The target is an acyl-CoA thioester hydrolase of the YbgC/YbaW family, from Bacillales.

Target sequence: MAYTEMRIAAETKTAHVNNVSLFEYLDEARKKWYHYSILNGVESVVVHIGINYKREVFNQNKLVVRTTLARVGNTSYTLNQTIVNHLEELVVSAEVVLTTINRQTRTKVKVPQGIRSLLDRDSLIDFDKMVAKGNSAEIESGKN

Starting minibinder: MTKEELYDFAFKQAERVLKKQYGIDDVKLEFSDIDDSPEDITITLYFDIDNGNSFKIIARYPKQ

This is the structural model for those sequences.
């Protein structure tokens, strides 16, 4: 399965990281996936979040957020996310369903091939490298 | 945290999503549920969004 990883040191004003921060780490980890969808001509919008909180996290704990493309439907795709601590213990698991929409009309559209083809990957994805090489808009004849 | 506090917490998270994704400040909660089992508390929130769209959050918190 295609996946990304985000490494983070947990920060809080208290002795432990609350669930608001964990939710925000999951959201932050999805942003490169959202940007990749825009580069493929669609916007991704969240329609479902299922989240299981498993463990407390303390200030300065080192965390890894893994975001995995689990499924691609006709107009939706699913990201599975985990947060593990430095002992590789599960802190959070989540399932996030996103619908792909046309940015102007805001109606559902098919998941683009650029996203669907990621199902064929079984590796860590670096969207920054893919973006840097790939999909600069060509100058169209006519106006933007 | 009490189940009422967990409900408020999940609701605030949902509000942030709706504002970021849809620009909605006044949310339309369609229904909610608090499931209090021996192992966990599960909060379900379902929001109706204009134009037939919806957003659901299900948050599960372990009992300690």

Every structure and outcome here is a model's prediction, and no binding was measured.

Q: What does R60W do in the binder's third strand?

A: It is predicted to impair binding severely. In the starting design, our first incumbent, R60 pairs its backbone with target I51 and Y53, while its side chain rests against target N52 and hydrogen-bonds to it. With tryptophan the model cannot place the binder reliably. A rigid, bulky ring may suit this polar neighbor poorly.

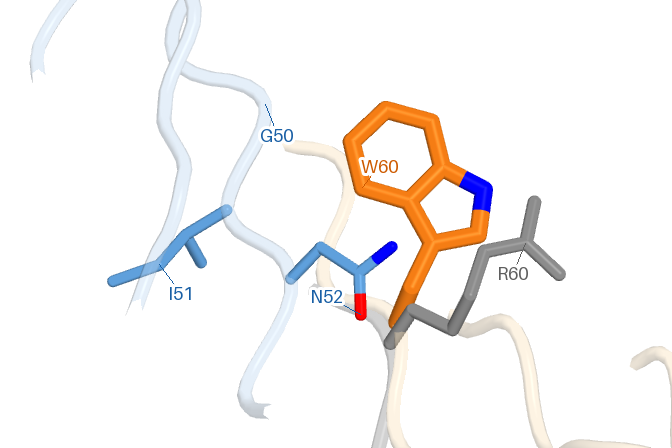
R60W beside target G50, I51 and N52, with the old side chain gray, the new one orange and target residues blue. Only one of the repeated predictions is pictured each time, with dashes for its possible hydrogen bonds; some don't hold up in repeat predictions, and the text doesn't count them.

Q: And A59W, one position earlier?

A: This variant ranks far worse. Binder A59 only grazes target I51 and Y53, and tryptophan leaves the binding mode uncertain. Light contact need not mean spare room: alanine may be close to all that fits.

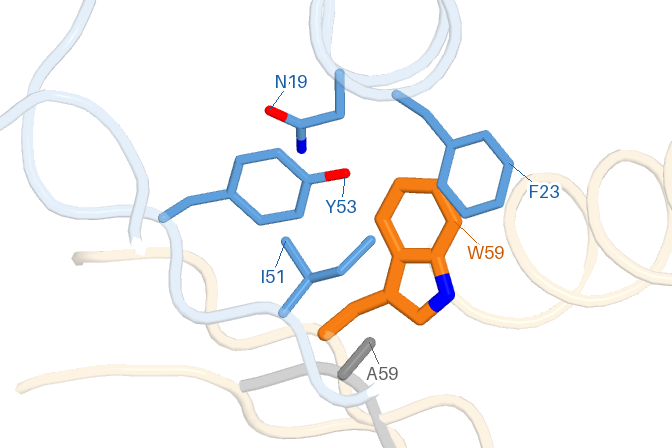
A59W with target N19, F23, I51 and Y53.

Q: How does F9L/K20R/K56L fare?

A: It is strongly disfavored by the calculation. In the incumbent's first helix, F9 lies against target N19 and V20, and K20 forms a salt bridge with target D27. On strand 3, K56 pairs its backbone with target V47 and I49. The variant has no dependable docked structure, and the blame cannot be divided among the edits.

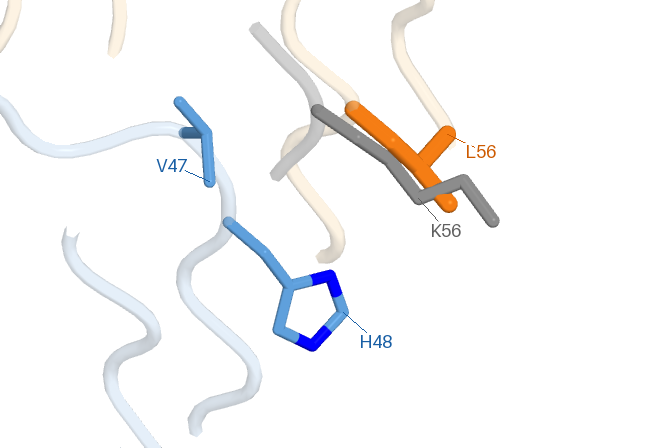
K56L near target V47 and H48, with the variant laid onto the earlier design's pose.

Q: What comes of S54L on strand 3?

A: Predicted binding is essentially unchanged. Serine and leucine both just brush target V47, so the extra hydrophobic surface apparently finds little to cover. The edit is not kept.

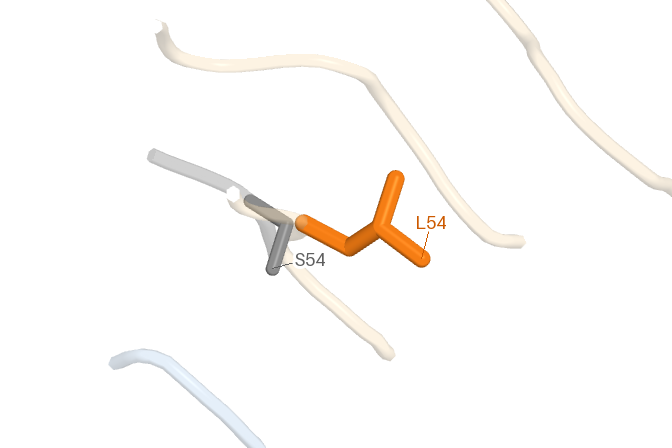
S54L, with no target residue close enough to be drawn.

Q: What about its neighbor, F55W?

A: The edit is computed to be highly unfavorable. Binder F55 sits against the hydrophobic target residues V46, V47 and I49, whereas the tryptophan variant has no trustworthy placement. The site may be closely matched to the shape of a plain phenyl ring.

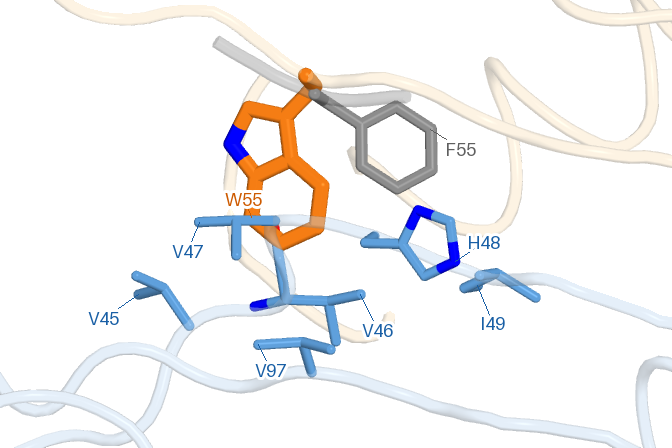
F55W with target V45 through I49 and V97, the variant laid onto the earlier design's pose.

Q: Where does R16Y/Q21R/N53S rank?

A: It ranks worse than the incumbent. In helix 1, position 16 trades its salt bridge with target E24 for packing against target F23, E24 and D27 and a hydrogen bond to D27. Position 21 gives up its packing and hydrogen bond at target V46, instead pairing with D27 and touching target Y34. On strand 3, position 53 loses a faint contact with target K108. The new contacts seem not to repay the old, though no edit is isolated.

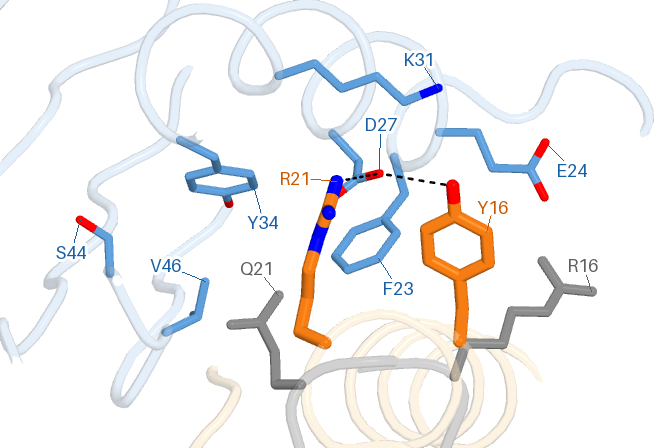
Q21R and R16Y among target residues including F23, E24, D27, Y34 and V46.

Q: What is the effect of K20L in helix 1?

A: It ranks about level with the incumbent and is not carried forward. The salt bridge to target D27 disappears, and leucine makes no lasting contact. That charge pair probably contributes little, as is common when water competes for both partners.

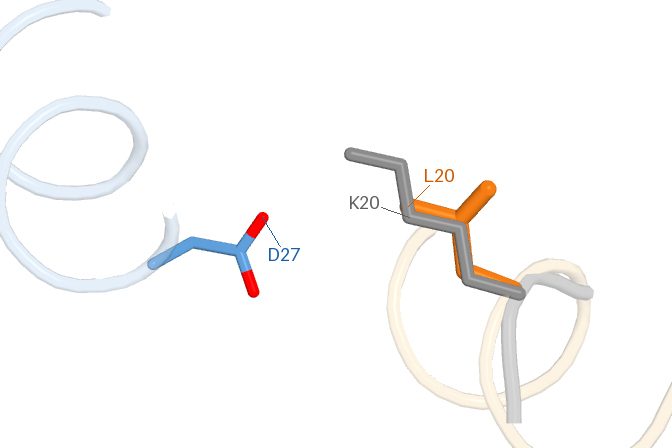
K20L opposite target D27.

Q: How does R60L compare?

A: Predicted binding is weaker. Leucine preserves the backbone pairing with target I51 and Y53 and still touches target N52, but its side chain cannot hydrogen-bond. Losing that polar contact is a plausible cost.

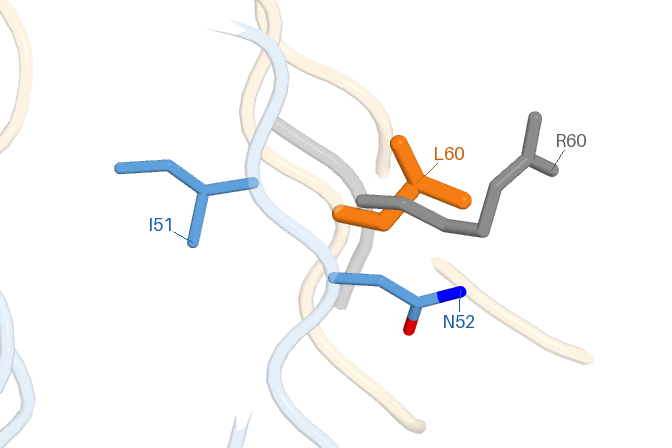
R60L beside target I51 and N52.

Q: And R60Y?

A: It is disfavored by the calculation. As with leucine, backbone pairing and packing survive, but the hydrogen bond to target N52 is gone despite tyrosine's hydroxyl. Taken together, the replacements suggest that this position prefers a flexible, polar side chain.

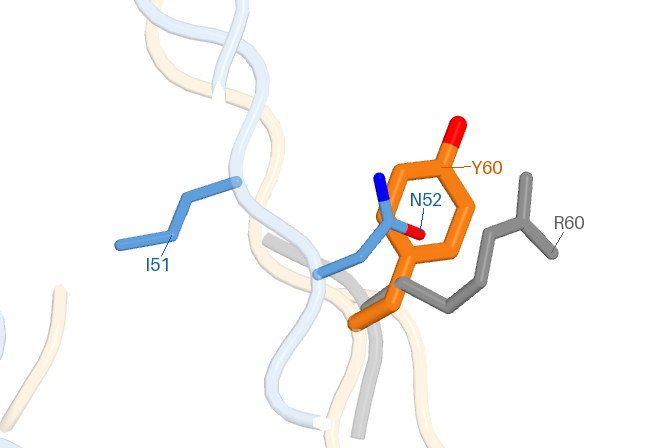
R60Y beside target I51 and N52.

Q: What happens with F9L/Q13W/S54I?

A: The combination ranks much worse, with no reliable model of the complex. It shrinks the F9 side chain over target N19 and V20 and alters the marginal position 54. It also replaces Q13, which touches target F23 and hydrogen-bonds to target Y53 and the backbone of N19. F9L appears in an earlier variant with the same outcome but is never tried alone, so it remains only a suspect.

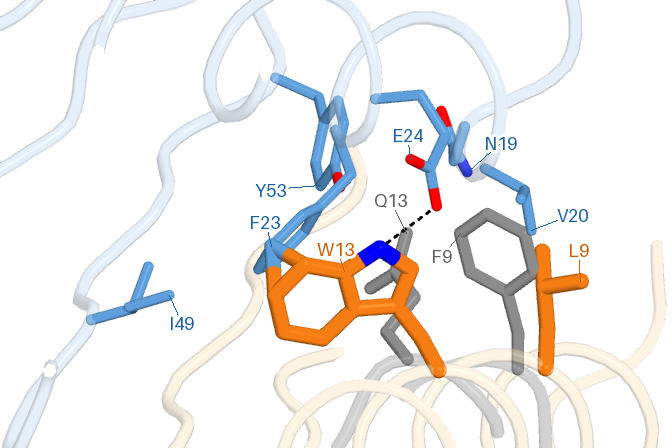
Q13W and F9L with target residues including N19, V20, F23 and Y53.

Q: What does F55Y do?

A: It is predicted to impair binding greatly. Adding just a hydroxyl to the ring that covers target V46, V47 and I49 leaves the binder's position unresolved. Tyrosine and tryptophan both add size and a polar group, and this hydrophobic site may tolerate either change poorly.

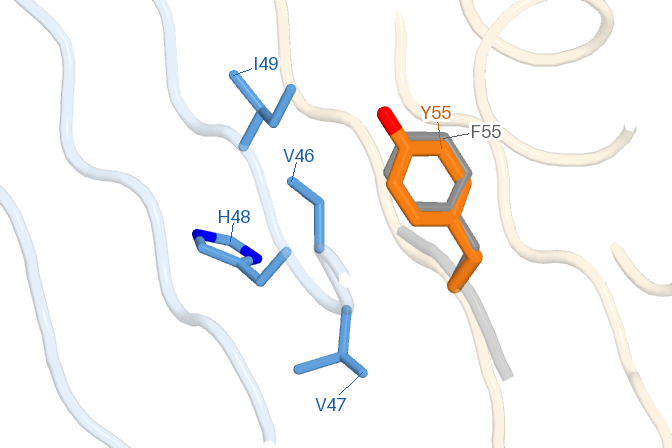
F55Y against target V46, V47, H48 and I49.

Q: How does K56S fare on the same strand?

A: It is favored by the calculation and becomes the incumbent. Serine keeps the backbone pairing with target V47 and I49 and adds a hydrogen bond to target H48, which a short hydroxyl side chain seems well placed to reach. The gain comes even though binder Y22 loses its contacts with target V45 and V46.

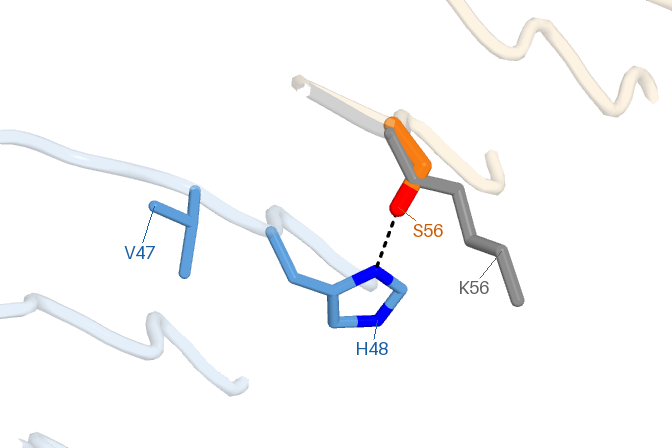
K56S next to target V47 and H48.

Q: What follows from Q21L in helix 1?

A: Predicted binding is much weaker. Binder Q21 nestles against target V45 and V46 and hydrogen-bonds to the V46 backbone, while leucine retains only the packing on V46. The amide probably matters because it satisfies an exposed backbone group on the target's strand.

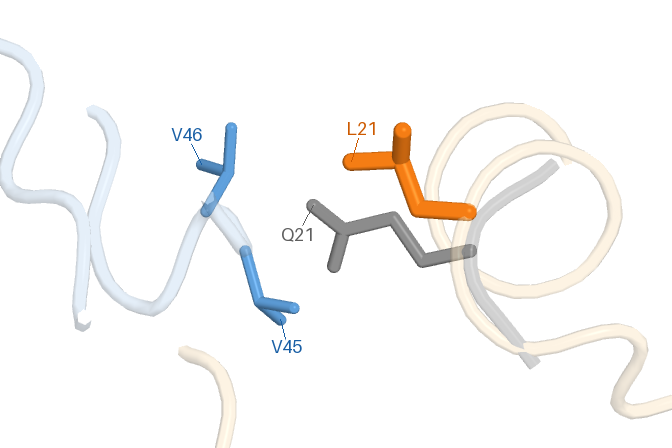
Q21L beside target V45 and V46.

Q: And V17W, a helical turn earlier?

A: The ranking hardly moves, so valine stays. Valine touches target F23, and tryptophan also reaches target V46 and D27, hydrogen-bonding to the latter. Meanwhile binder Q21 loses its contacts with V45 and V46, and binder Y22 regains its own. The gains and losses may cancel.

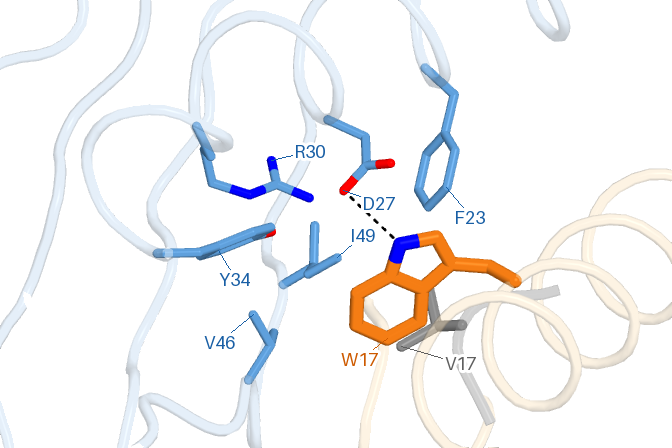
V17W among target F23, D27, R30, Y34, V46 and I49.

Q: Where does Q13M/R16Y/Q21I land?

A: It is computed to be very unfavorable. Methionine lies against target F23 and Y53 but lacks Q13's hydrogen bonds. Tyrosine again exchanges the salt bridge with target E24 for contacts around F23, E24 and D27. Isoleucine touches target V45 and V46 without bonding to the backbone, although binder Y22 recovers such a bond. The result echoes Q21L, but any of these lost polar contacts could contribute.

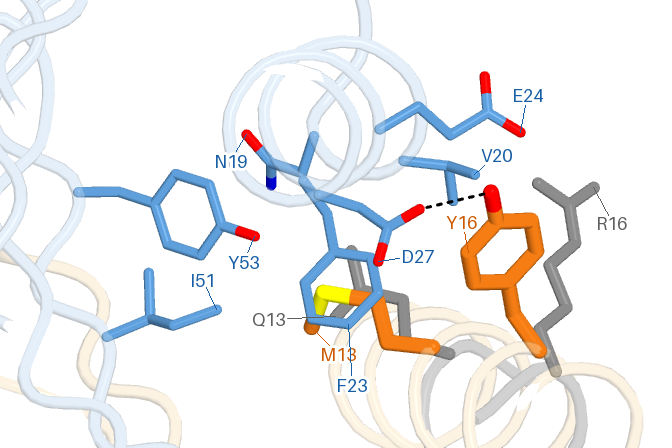
Q13M and R16Y with target residues including N19, F23, E24, D27 and Y53.

Q: What does I57S do in strand 3?

A: It ranks worse. Binder I57 packs against target F23 and I49, whereas serine only skims target H48 and I49. A small polar residue likely leaves this hydrophobic patch underfilled, and a new contact between binder F55 and H48 does not compensate.

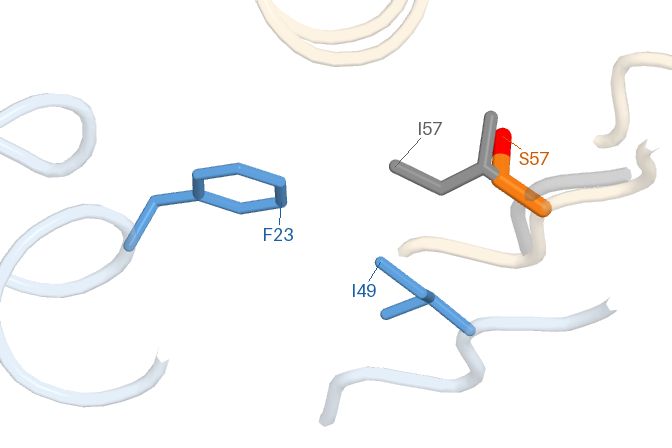
I57S facing target F23 and I49.

Q: What about L6F, early in helix 1?

A: It is predicted to improve binding and joins K56S in the incumbent. Leucine has no persistent target contact, but phenylalanine reaches target Y53. Binder F9 now touches Y53 too, while binder F55 gains target H48 and binder P62 gains target K54. An aromatic cluster around Y53 may help seat the binder.

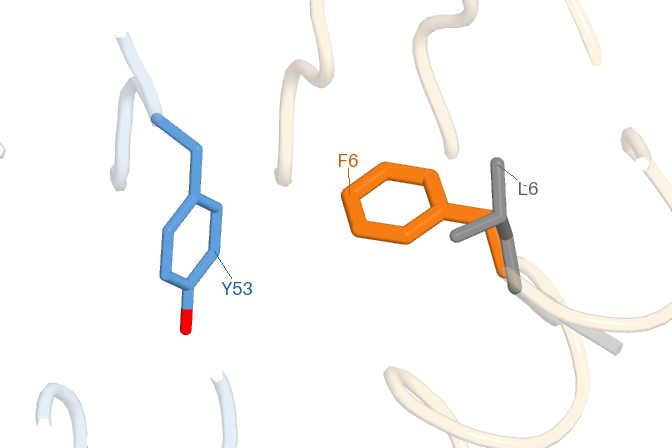
L6F with target Y53.

Q: How does Q21N/I58V/P62V compare?

A: It ranks better, and all three edits are kept. Asparagine preserves the packing on target V45 and V46 and the hydrogen bond to the V46 backbone, adding a backbone-mediated bond with target R106. V58 stays paired with target I49 and I51 but no longer touches target H48. V62 trades packing on target Y53 for backbone pairing with it, plausibly because valine has the backbone NH that proline lacks.

Elsewhere, binder V17 and Y22 gain contacts with V46, binder S56 adds a backbone bond with H48, and binder Y61 lets go of Y53. No single edit can take the credit.

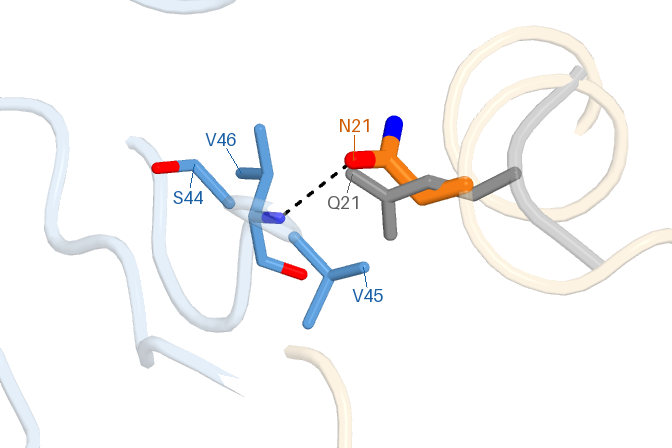
Q21N with target S44, V45 and V46.

The best design overall carries L6F/Q21N/K56S/I58V/P62V. It ranks far better than the start, and its interface is predicted with confidence.

Final sequence: MTKEEFYDFAFKQAERVLKKNYGIDDVKLEFSDIDDSPEDITITLYFDIDNGNSFSIVARYVKQ

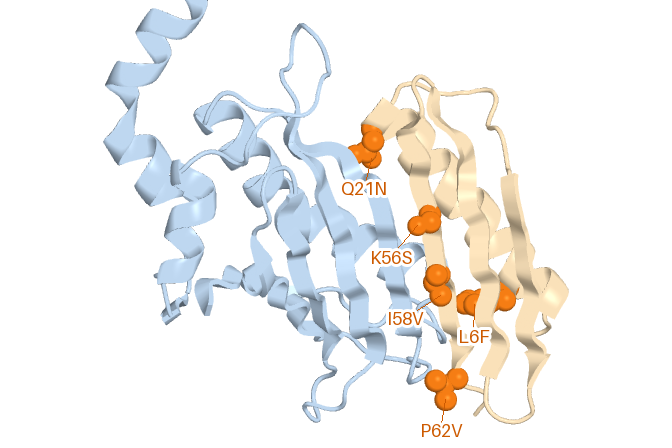
The final complex, with the target pale blue, the binder pale orange and side chains that differ from the start as orange spheres.

Q: What does this target want from a binder?

A: The predictions favor a strand that pairs with target V47 through Y53, using the backbone of binder positions 56, 58, 60 and 62. Along it, they prefer phenylalanine at 55 and a hydrophobic residue such as isoleucine at 57 against target I49, serine at 56 for target H48, and alanine at 59. Arginine is preferred at 60, although its hydrogen bond to target N52 is absent from the final model.

On the binder's helix, they favor phenylalanine at 6, joining F9 around target Y53, with Q13 and V17 covering target F23. Position 21 does best with an amide that can hydrogen-bond to the target's V46 backbone.

The calculations argue against larger, more polar rings at binder position 55, tryptophan at 59, serine at 57, aromatic or aliphatic replacements at 60, and a purely hydrophobic side chain at 21. Extra bulk at 17 or 54 brings no predicted benefit, and the salt bridge from 20 appears dispensable.